Scientist: The target is a DUF493 domain protein from Campylobacter, with this sequence: MTEICDFNNKKPEIIYPIFWEYKVIFDSLSDEKSIIKECVGDREYKLQSSHTSKNAKFKSFNLSVLVNNNTERLELFTLLKKHSKFVL

The starting design is a 68-residue minibinder: SLKEMEALNEFFINALRDVIHDQKAEGISKKEIERRVHTYVNMLAEAFPKEPVDWKYVLREALRILNQ

Co-folded model of the target and the binder:
Amino acid sequence: MTEICDFNNKKPEIIYPIFWEYKVIFDSLSDEKSIIKECVGDREYKLQSSHTSKNAKFKSFNLSVLVNNNTERLELFTLLKKHSKFVL
Amino acid sequence: SLKEMEALNEFFINALRDVIHDQKAEGISKKEIERRVHTYVNMLAEAFPKEPVDWKYVLREALRILNQ
């Protein structure tokens, strides 16, 4: 079954460490700053509201987090997904 | 209401626009981004099942943005 993994001769590589961008959607009344602070832990991050993504029900944030490897990036994605309405 | 639907359509289109632009900048192929956009819209529709969103319109606009 290793041949299936080799079908793609070109794979994008992520060079770590890198600031990775998450688009996170919360209910409008959520305390996004507290939730994100708990998810990111000690990692360096920047949180910006999206000027184009507010309405009465939902809000969207661009979250930039310094991650060191694939495992950290994917674990953070999973954690954000559990504590938000949606992550893209 | 029509106003609520229009606002929600725009909200999700804008979120998808940002993701599309980021993935293009990362060098992900247009074909792969298109596949992902279909997946994103399906997952969004499942996550927001009671919201008055025209998901066909949202998908169409996201694909238009991809092809600009």

Where do they meet?

Colleague: Two binder helices and a loop lie against the target's strands. There the target offers hydrophobic Ile25, Phe58, Phe86 and Leu88, along with polar residues such as Lys23, Lys57, Ser60 and Lys85. Every structure and binding effect we discuss is computed, not measured.

Scientist: In the binder's first helix, Phe11 rests against target Ile25, Ser53, Phe58, Lys59 and Ser60. Is Phe11→His likely to strengthen binding?

Colleague: No, it probably weakens it greatly. The variant has no reliable predicted placement, so its contacts are unknown. A smaller, more polar ring may be a poor partner for Ile25 and Phe58.

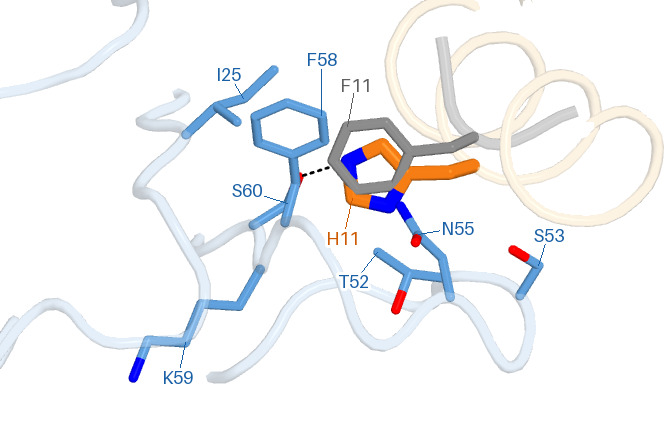
Phe11→His near target Ile25, Phe58 and Ser60, with the old side chain gray, the new one orange and target residues blue. These views use one predicted model apiece and draw its polar contacts as dashes; the discussion ignores those that don't recur across predictions.

Scientist: How would you label Phe11→Arg together with Leu44→Met, where the second helix touches target Phe86: beneficial, detrimental or neutral?

Colleague: Detrimental, by prediction. The binder sits differently, with Arg11 hydrogen-bonding to the backbone of target Glu21 and Leu88, while Met44 still meets Phe86. The charge may be unwelcome in the ring's old place, but neither mutation is tested alone.

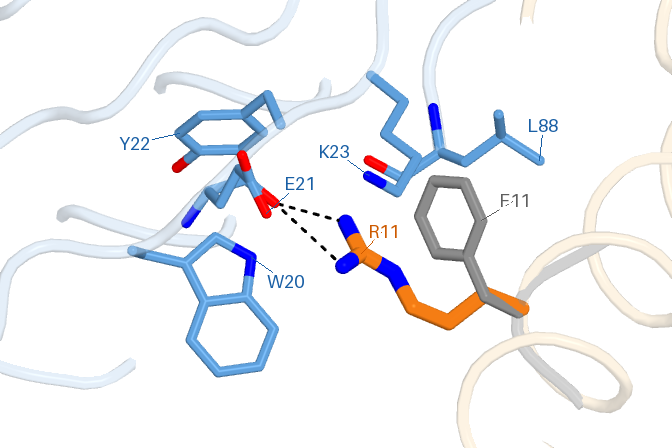
Phe11→Arg near target Glu21 and Leu88, with the old binder laid onto the new pose.

Scientist: Binder loop residue Glu51 touches target Lys57 and Phe58, forming a salt bridge with the lysine. How does Glu51→Asp change binding?

Colleague: It should leave binding about as it is. Asp51 keeps the salt bridge and the Phe58 contact, and binder Phe12 also reaches Phe58. The shorter acid seems sufficient, but it is not carried forward.

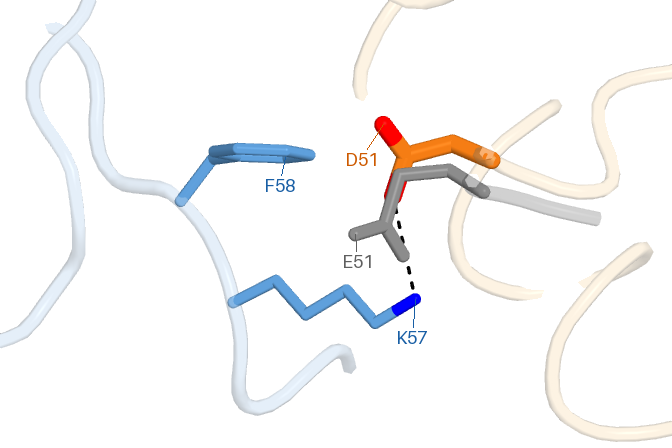
Glu51→Asp beside target Lys57 and Phe58.

Scientist: Binder Phe48, also in the loop, lies against target Phe58, Lys85 and Phe86. With Phe48→Asp, should we expect improvement?

Colleague: No, expect a steep decline. Asp48 makes a salt bridge with Lys85 but touches neither target ring. Although binder Phe12 picks up Phe58, the new contacts apparently cannot replace the lost aromatic packing.

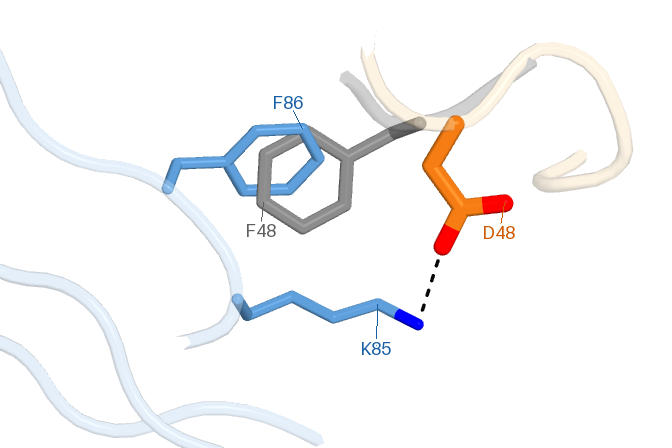
Phe48→Asp near target Lys85 and Phe86, with the old binder overlaid on the new pose.

Scientist: Binder Asn14 has no steady partner, while Glu51 pairs with target Lys57. Are Asn14→Gln and Glu51→Tyr likely to strengthen binding?

Colleague: No, they probably weaken it a great deal. Gln14 reaches target His51, and Tyr51 keeps Phe58 but loses the salt bridge. Since aspartate is tolerated at binder position 51, the missing charge is a plausible cause, though Gln14 could contribute.

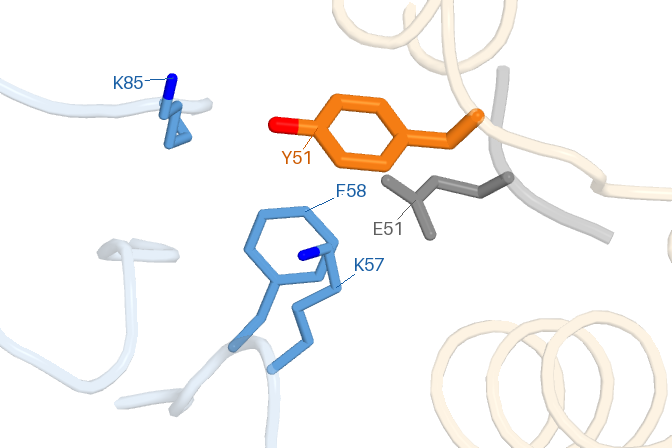
Glu51→Tyr beside target Lys57, Phe58 and Lys85.

Scientist: On the binder's second helix, Tyr40 contacts target Leu88 and Met43 contacts target Phe86. What label fits Tyr40→Ile with Met43→Gln?

Colleague: Beneficial, as predicted, and this becomes the best design so far. Ile40 only grazes Phe86 and Leu88, Gln43 stays against Phe86, and binder Ala7 and Leu8 gain contact with target Asn55. The pair may let the first helix settle better, but neither mutation can take the credit alone.

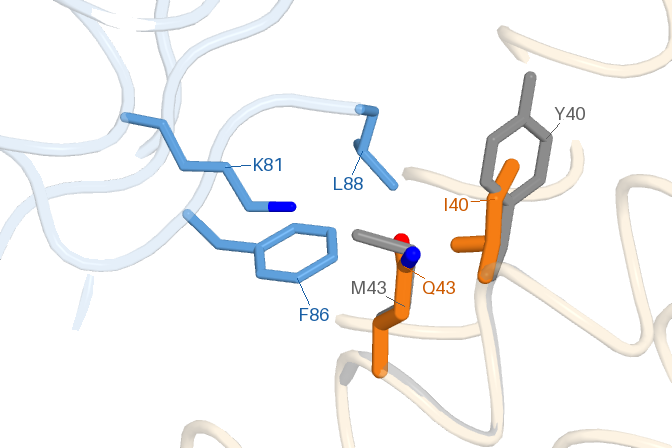
Tyr40→Ile and Met43→Gln near target Phe86 and Leu88, with the old binder laid onto the new pose.

Scientist: Building on that design, binder Glu4 brushes target Asn55 and Lys57, and Glu10 forms a salt bridge with target Lys54. What do Glu4→Ser and Glu10→Trp do?

Colleague: They sharply erode predicted binding. Neither new residue holds a steady contact, binder Ala7 loses Lys54 and Asn55, and Leu8 loses Asn55. The acids may help hold this end of the helix against the target's lysine-bearing loop.

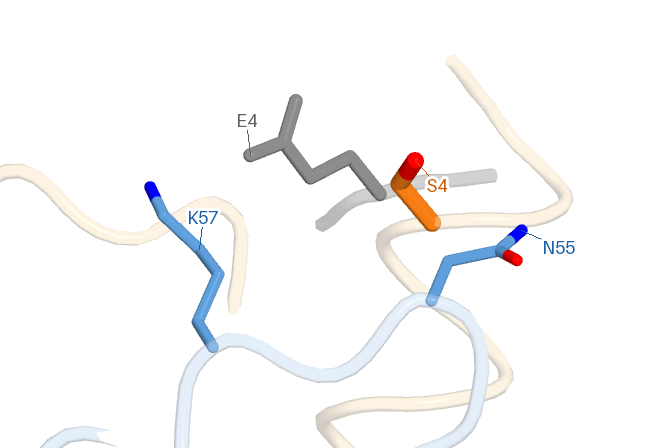
Glu4→Ser near target Asn55 and Lys57.

Scientist: Suppose we instead combine Glu4→Tyr with Gly27→Thr, at a binder loop position without a steady target contact. Should the binder improve?

Colleague: No, expect a large decline. Tyr4 only skims Asn55 and Lys57, and Thr27 finds no partner. Binder Leu8 loses target Asn55, and Glu10 loses its bridge to Lys54. Removing a charge could be responsible, as could replacing a glycine whose flexibility the loop may need.

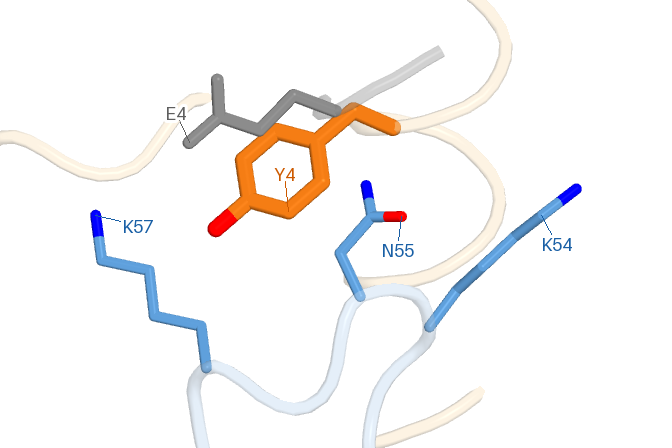
Glu4→Tyr near target Lys54, Asn55 and Lys57.

Scientist: Take Glu10→Tyr with Phe48→Leu, changing the partner of target Lys54 and the ring against target Phe58, Lys85 and Phe86. Is the pair predicted to strengthen binding?

Colleague: No, predicted binding is much weaker. Tyr10 has no lasting contact, and Leu48 keeps Phe58 and Lys85 but misses Phe86. Binder Phe12 gains Phe58, while Leu8 loses Asn55. Both the broken salt bridge and leucine's shorter reach could matter.

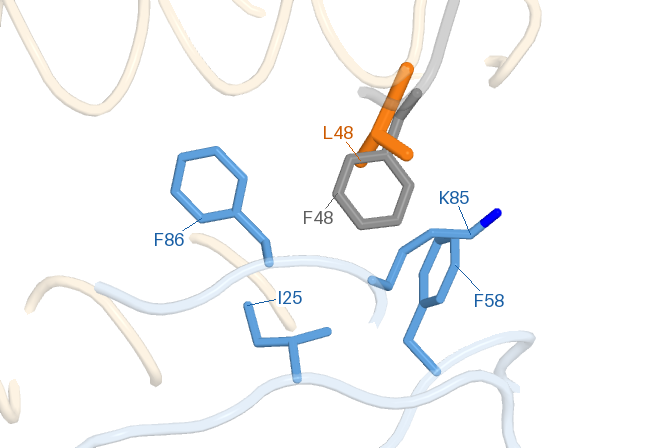
Phe48→Leu among target Ile25, Phe58, Lys85 and Phe86.

Scientist: Binder Leu44 leans on target Phe86. Is Leu44→Phe beneficial, detrimental or neutral?

Colleague: Neutral in the prediction, so leucine stays. Phe44 keeps Phe86 and adds target Ile25, and binder Ile40 settles against Leu88. However, binder Leu8 and Asp18 lose packing against target Asn55 and Lys23, respectively, so gains and losses may cancel.

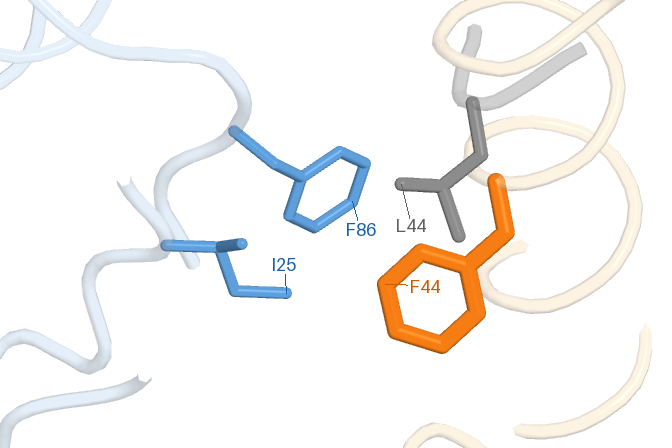
Leu44→Phe beside target Ile25 and Phe86.

Scientist: Ala15, in the binder's first helix, scarcely reaches target Lys23, His51 and Leu88. How does Ala15→Ile change binding?

Colleague: It boosts predicted binding and joins Ile40 and Gln43 in the best design so far. Ile15 nestles against target Ile25 and Ser60, plausibly filling space that alanine leaves empty. Binder Ile40 gains Leu88 and Phe48 gains Ile25, while the salt bridge to target Lys23 passes from binder Asp18 to Asp22.

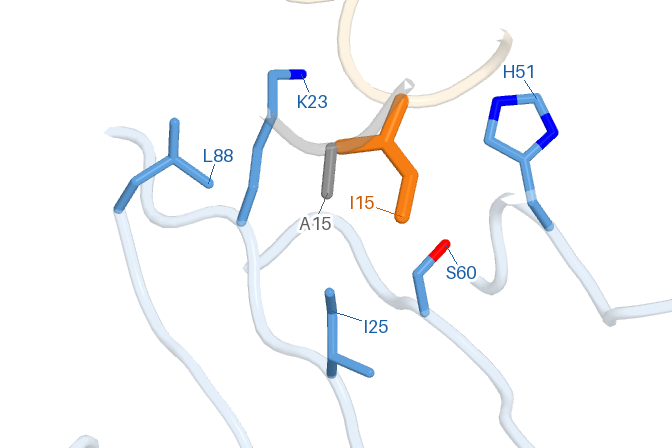
Ala15→Ile among target Lys23, Ile25, His51, Ser60 and Leu88.

Scientist: In that design, binder Asp18 hydrogen-bonds to target His51. Should we expect Asp18→Leu to be an improvement?

Colleague: No, expect a decline. Leu18 touches target Ser50, but its side chain cannot hydrogen-bond. Binder Ala7 and Glu10 also lose target Lys54, and Phe11 loses Thr52, suggesting that the polar contact helps position the helix.

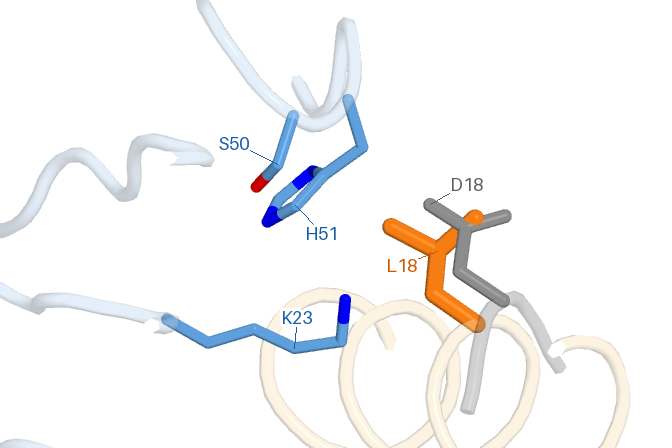
Asp18→Leu near target Lys23, Ser50 and His51.

Scientist: Binder Asn14 now rests on target His51, while Glu32 in the second helix has no steady contact. Are Asn14→Glu and Glu32→Arg likely to strengthen binding?

Colleague: No, they are probably neutral, and neither is kept. Glu14 still meets His51, and Arg32 has no regular partner either. The charges change, but apparently without creating or breaking an important interaction.

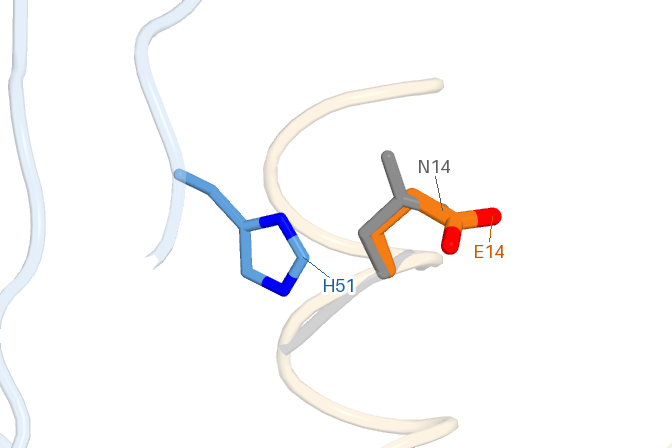
Asn14→Glu beside target His51.

Scientist: Binder Phe11 now touches target Ile25, His51, Thr52, Ser53, Phe58, Lys59 and Ser60. Which label would you give Phe11→Tyr?

Colleague: Detrimental, according to the prediction. Tyr11 loses Ile25, Lys59 and Ser60. Binder Ile15 also loses Ser60, Ala7 loses Asn55, and the Glu10 salt bridge breaks. The site seems to fit a plain phenyl ring so closely that even an added hydroxyl disturbs it.

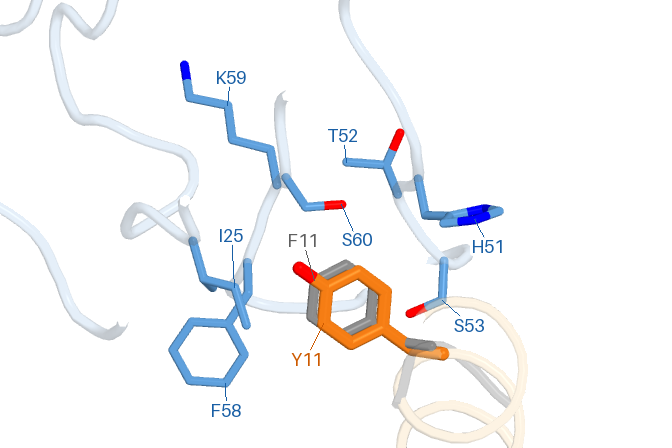
Phe11→Tyr among target Ile25, His51, Phe58 and Ser60.

Scientist: Binder Glu46 has no steady contact, and Phe48 now lies against target Ile25, Phe58, Lys85 and Phe86. What is the effect of Glu46→Ala with Phe48→Tyr?

Colleague: They are expected to erode binding. Ala46 makes no steady contact, and Tyr48 retains all those partners except Ile25. A hydroxyl may suit this hydrophobic patch poorly, though an indirect effect of Ala46 cannot be excluded.

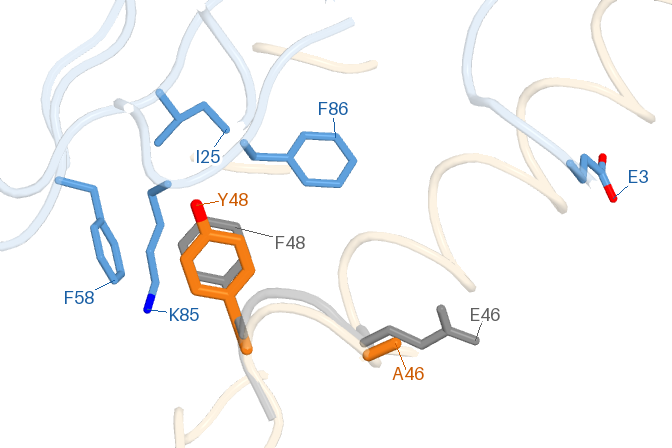
Phe48→Tyr and Glu46→Ala, with target Ile25, Phe58, Lys85 and Phe86.

Scientist: Both of those binder phenylalanines touch target Ile25 and Phe58. If we introduce Phe11→Thr and Phe48→Tyr, should the binder improve?

Colleague: No, expect a severe decline. The binder shifts, Thr11 touches only Ile25, and Tyr48 lies against target Lys81 and Phe86 while hydrogen-bonding to the Val87 backbone. Binder Glu4 trades its salt bridge with Lys57 for one with Lys85. Threonine is probably too small to replace the ring, although both mutations may contribute.

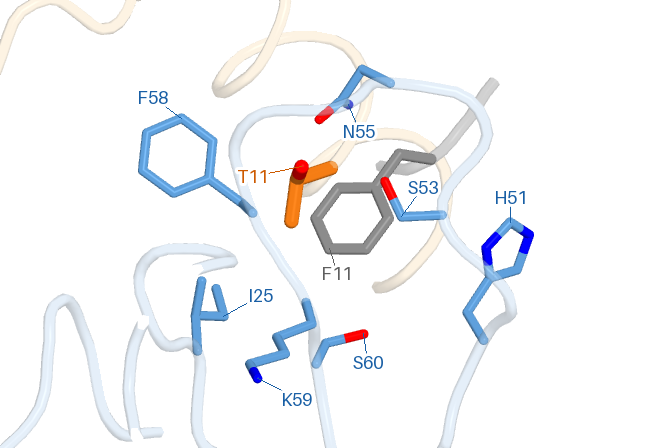
Phe11→Thr among target Ile25, Ser53, Phe58 and Ser60.

Scientist: Binder Ile15 sits against target Ile25 and Ser60. Is Ile15→Asp likely to strengthen binding?

Colleague: No, it is probably neutral, so isoleucine stays. Asp15 touches target Lys23 and Leu88, forming a salt bridge with the lysine and a hydrogen bond with Ser60. Binder Asp18 takes Lys23 back from Asp22, and Phe12 replaces Phe48 against Ile25. Polar interactions appear to compensate for the lost hydrophobic packing.

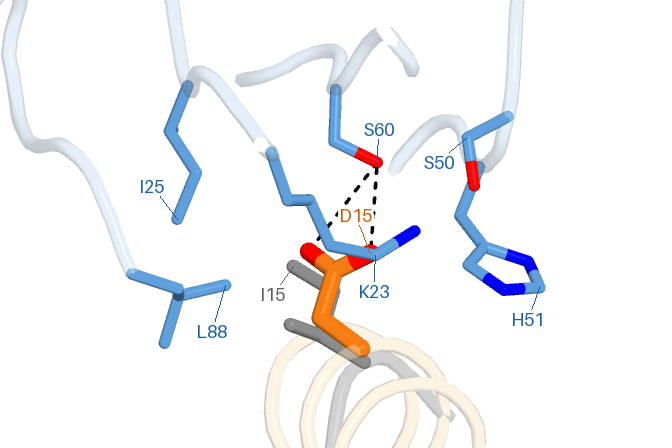
Ile15→Asp among target Lys23, Ile25, Ser60 and Leu88.

Scientist: Which design comes out best overall?

Colleague: The one carrying Ala15→Ile, Tyr40→Ile and Met43→Gln, which is predicted to bind far better than the start: SLKEMEALNEFFINILRDVIHDQKAEGISKKEIERRVHTIVNQLAEAFPKEPVDWKYVLREALRILNQ

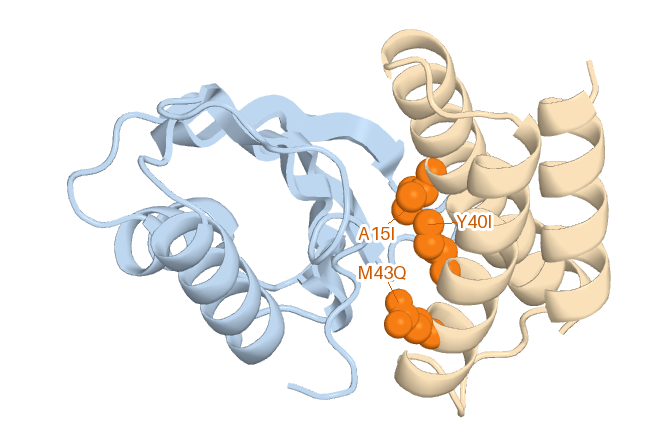
The final complex, with the target pale blue, the binder pale orange and side chains that differ from the start as orange spheres.

Scientist: So what does this target want from a binder?

Colleague: The predictions favor phenylalanine at binder positions 11 and 48, both against target Ile25 and Phe58, with Phe48 also reaching Phe86. Position 15 does well with isoleucine for packing or aspartate for polar bonds. On the second helix, Ile40 and Gln43 are favored as a pair, covering target Leu88 and Phe86 and, in the final complex, Phe7 and Cys5. Position 44 accepts leucine or phenylalanine.

Around that core, they favor binder acids: Glu4 and either glutamate or aspartate at 51 facing target Lys57, Glu10 facing Lys54, and Asp18 facing His51. The case for needing acids at 4, 10 and 51 is less certain, since it rests on paired mutations. The predictions argue against trading these acids for uncharged side chains, and against making either core phenylalanine smaller, charged or more polar.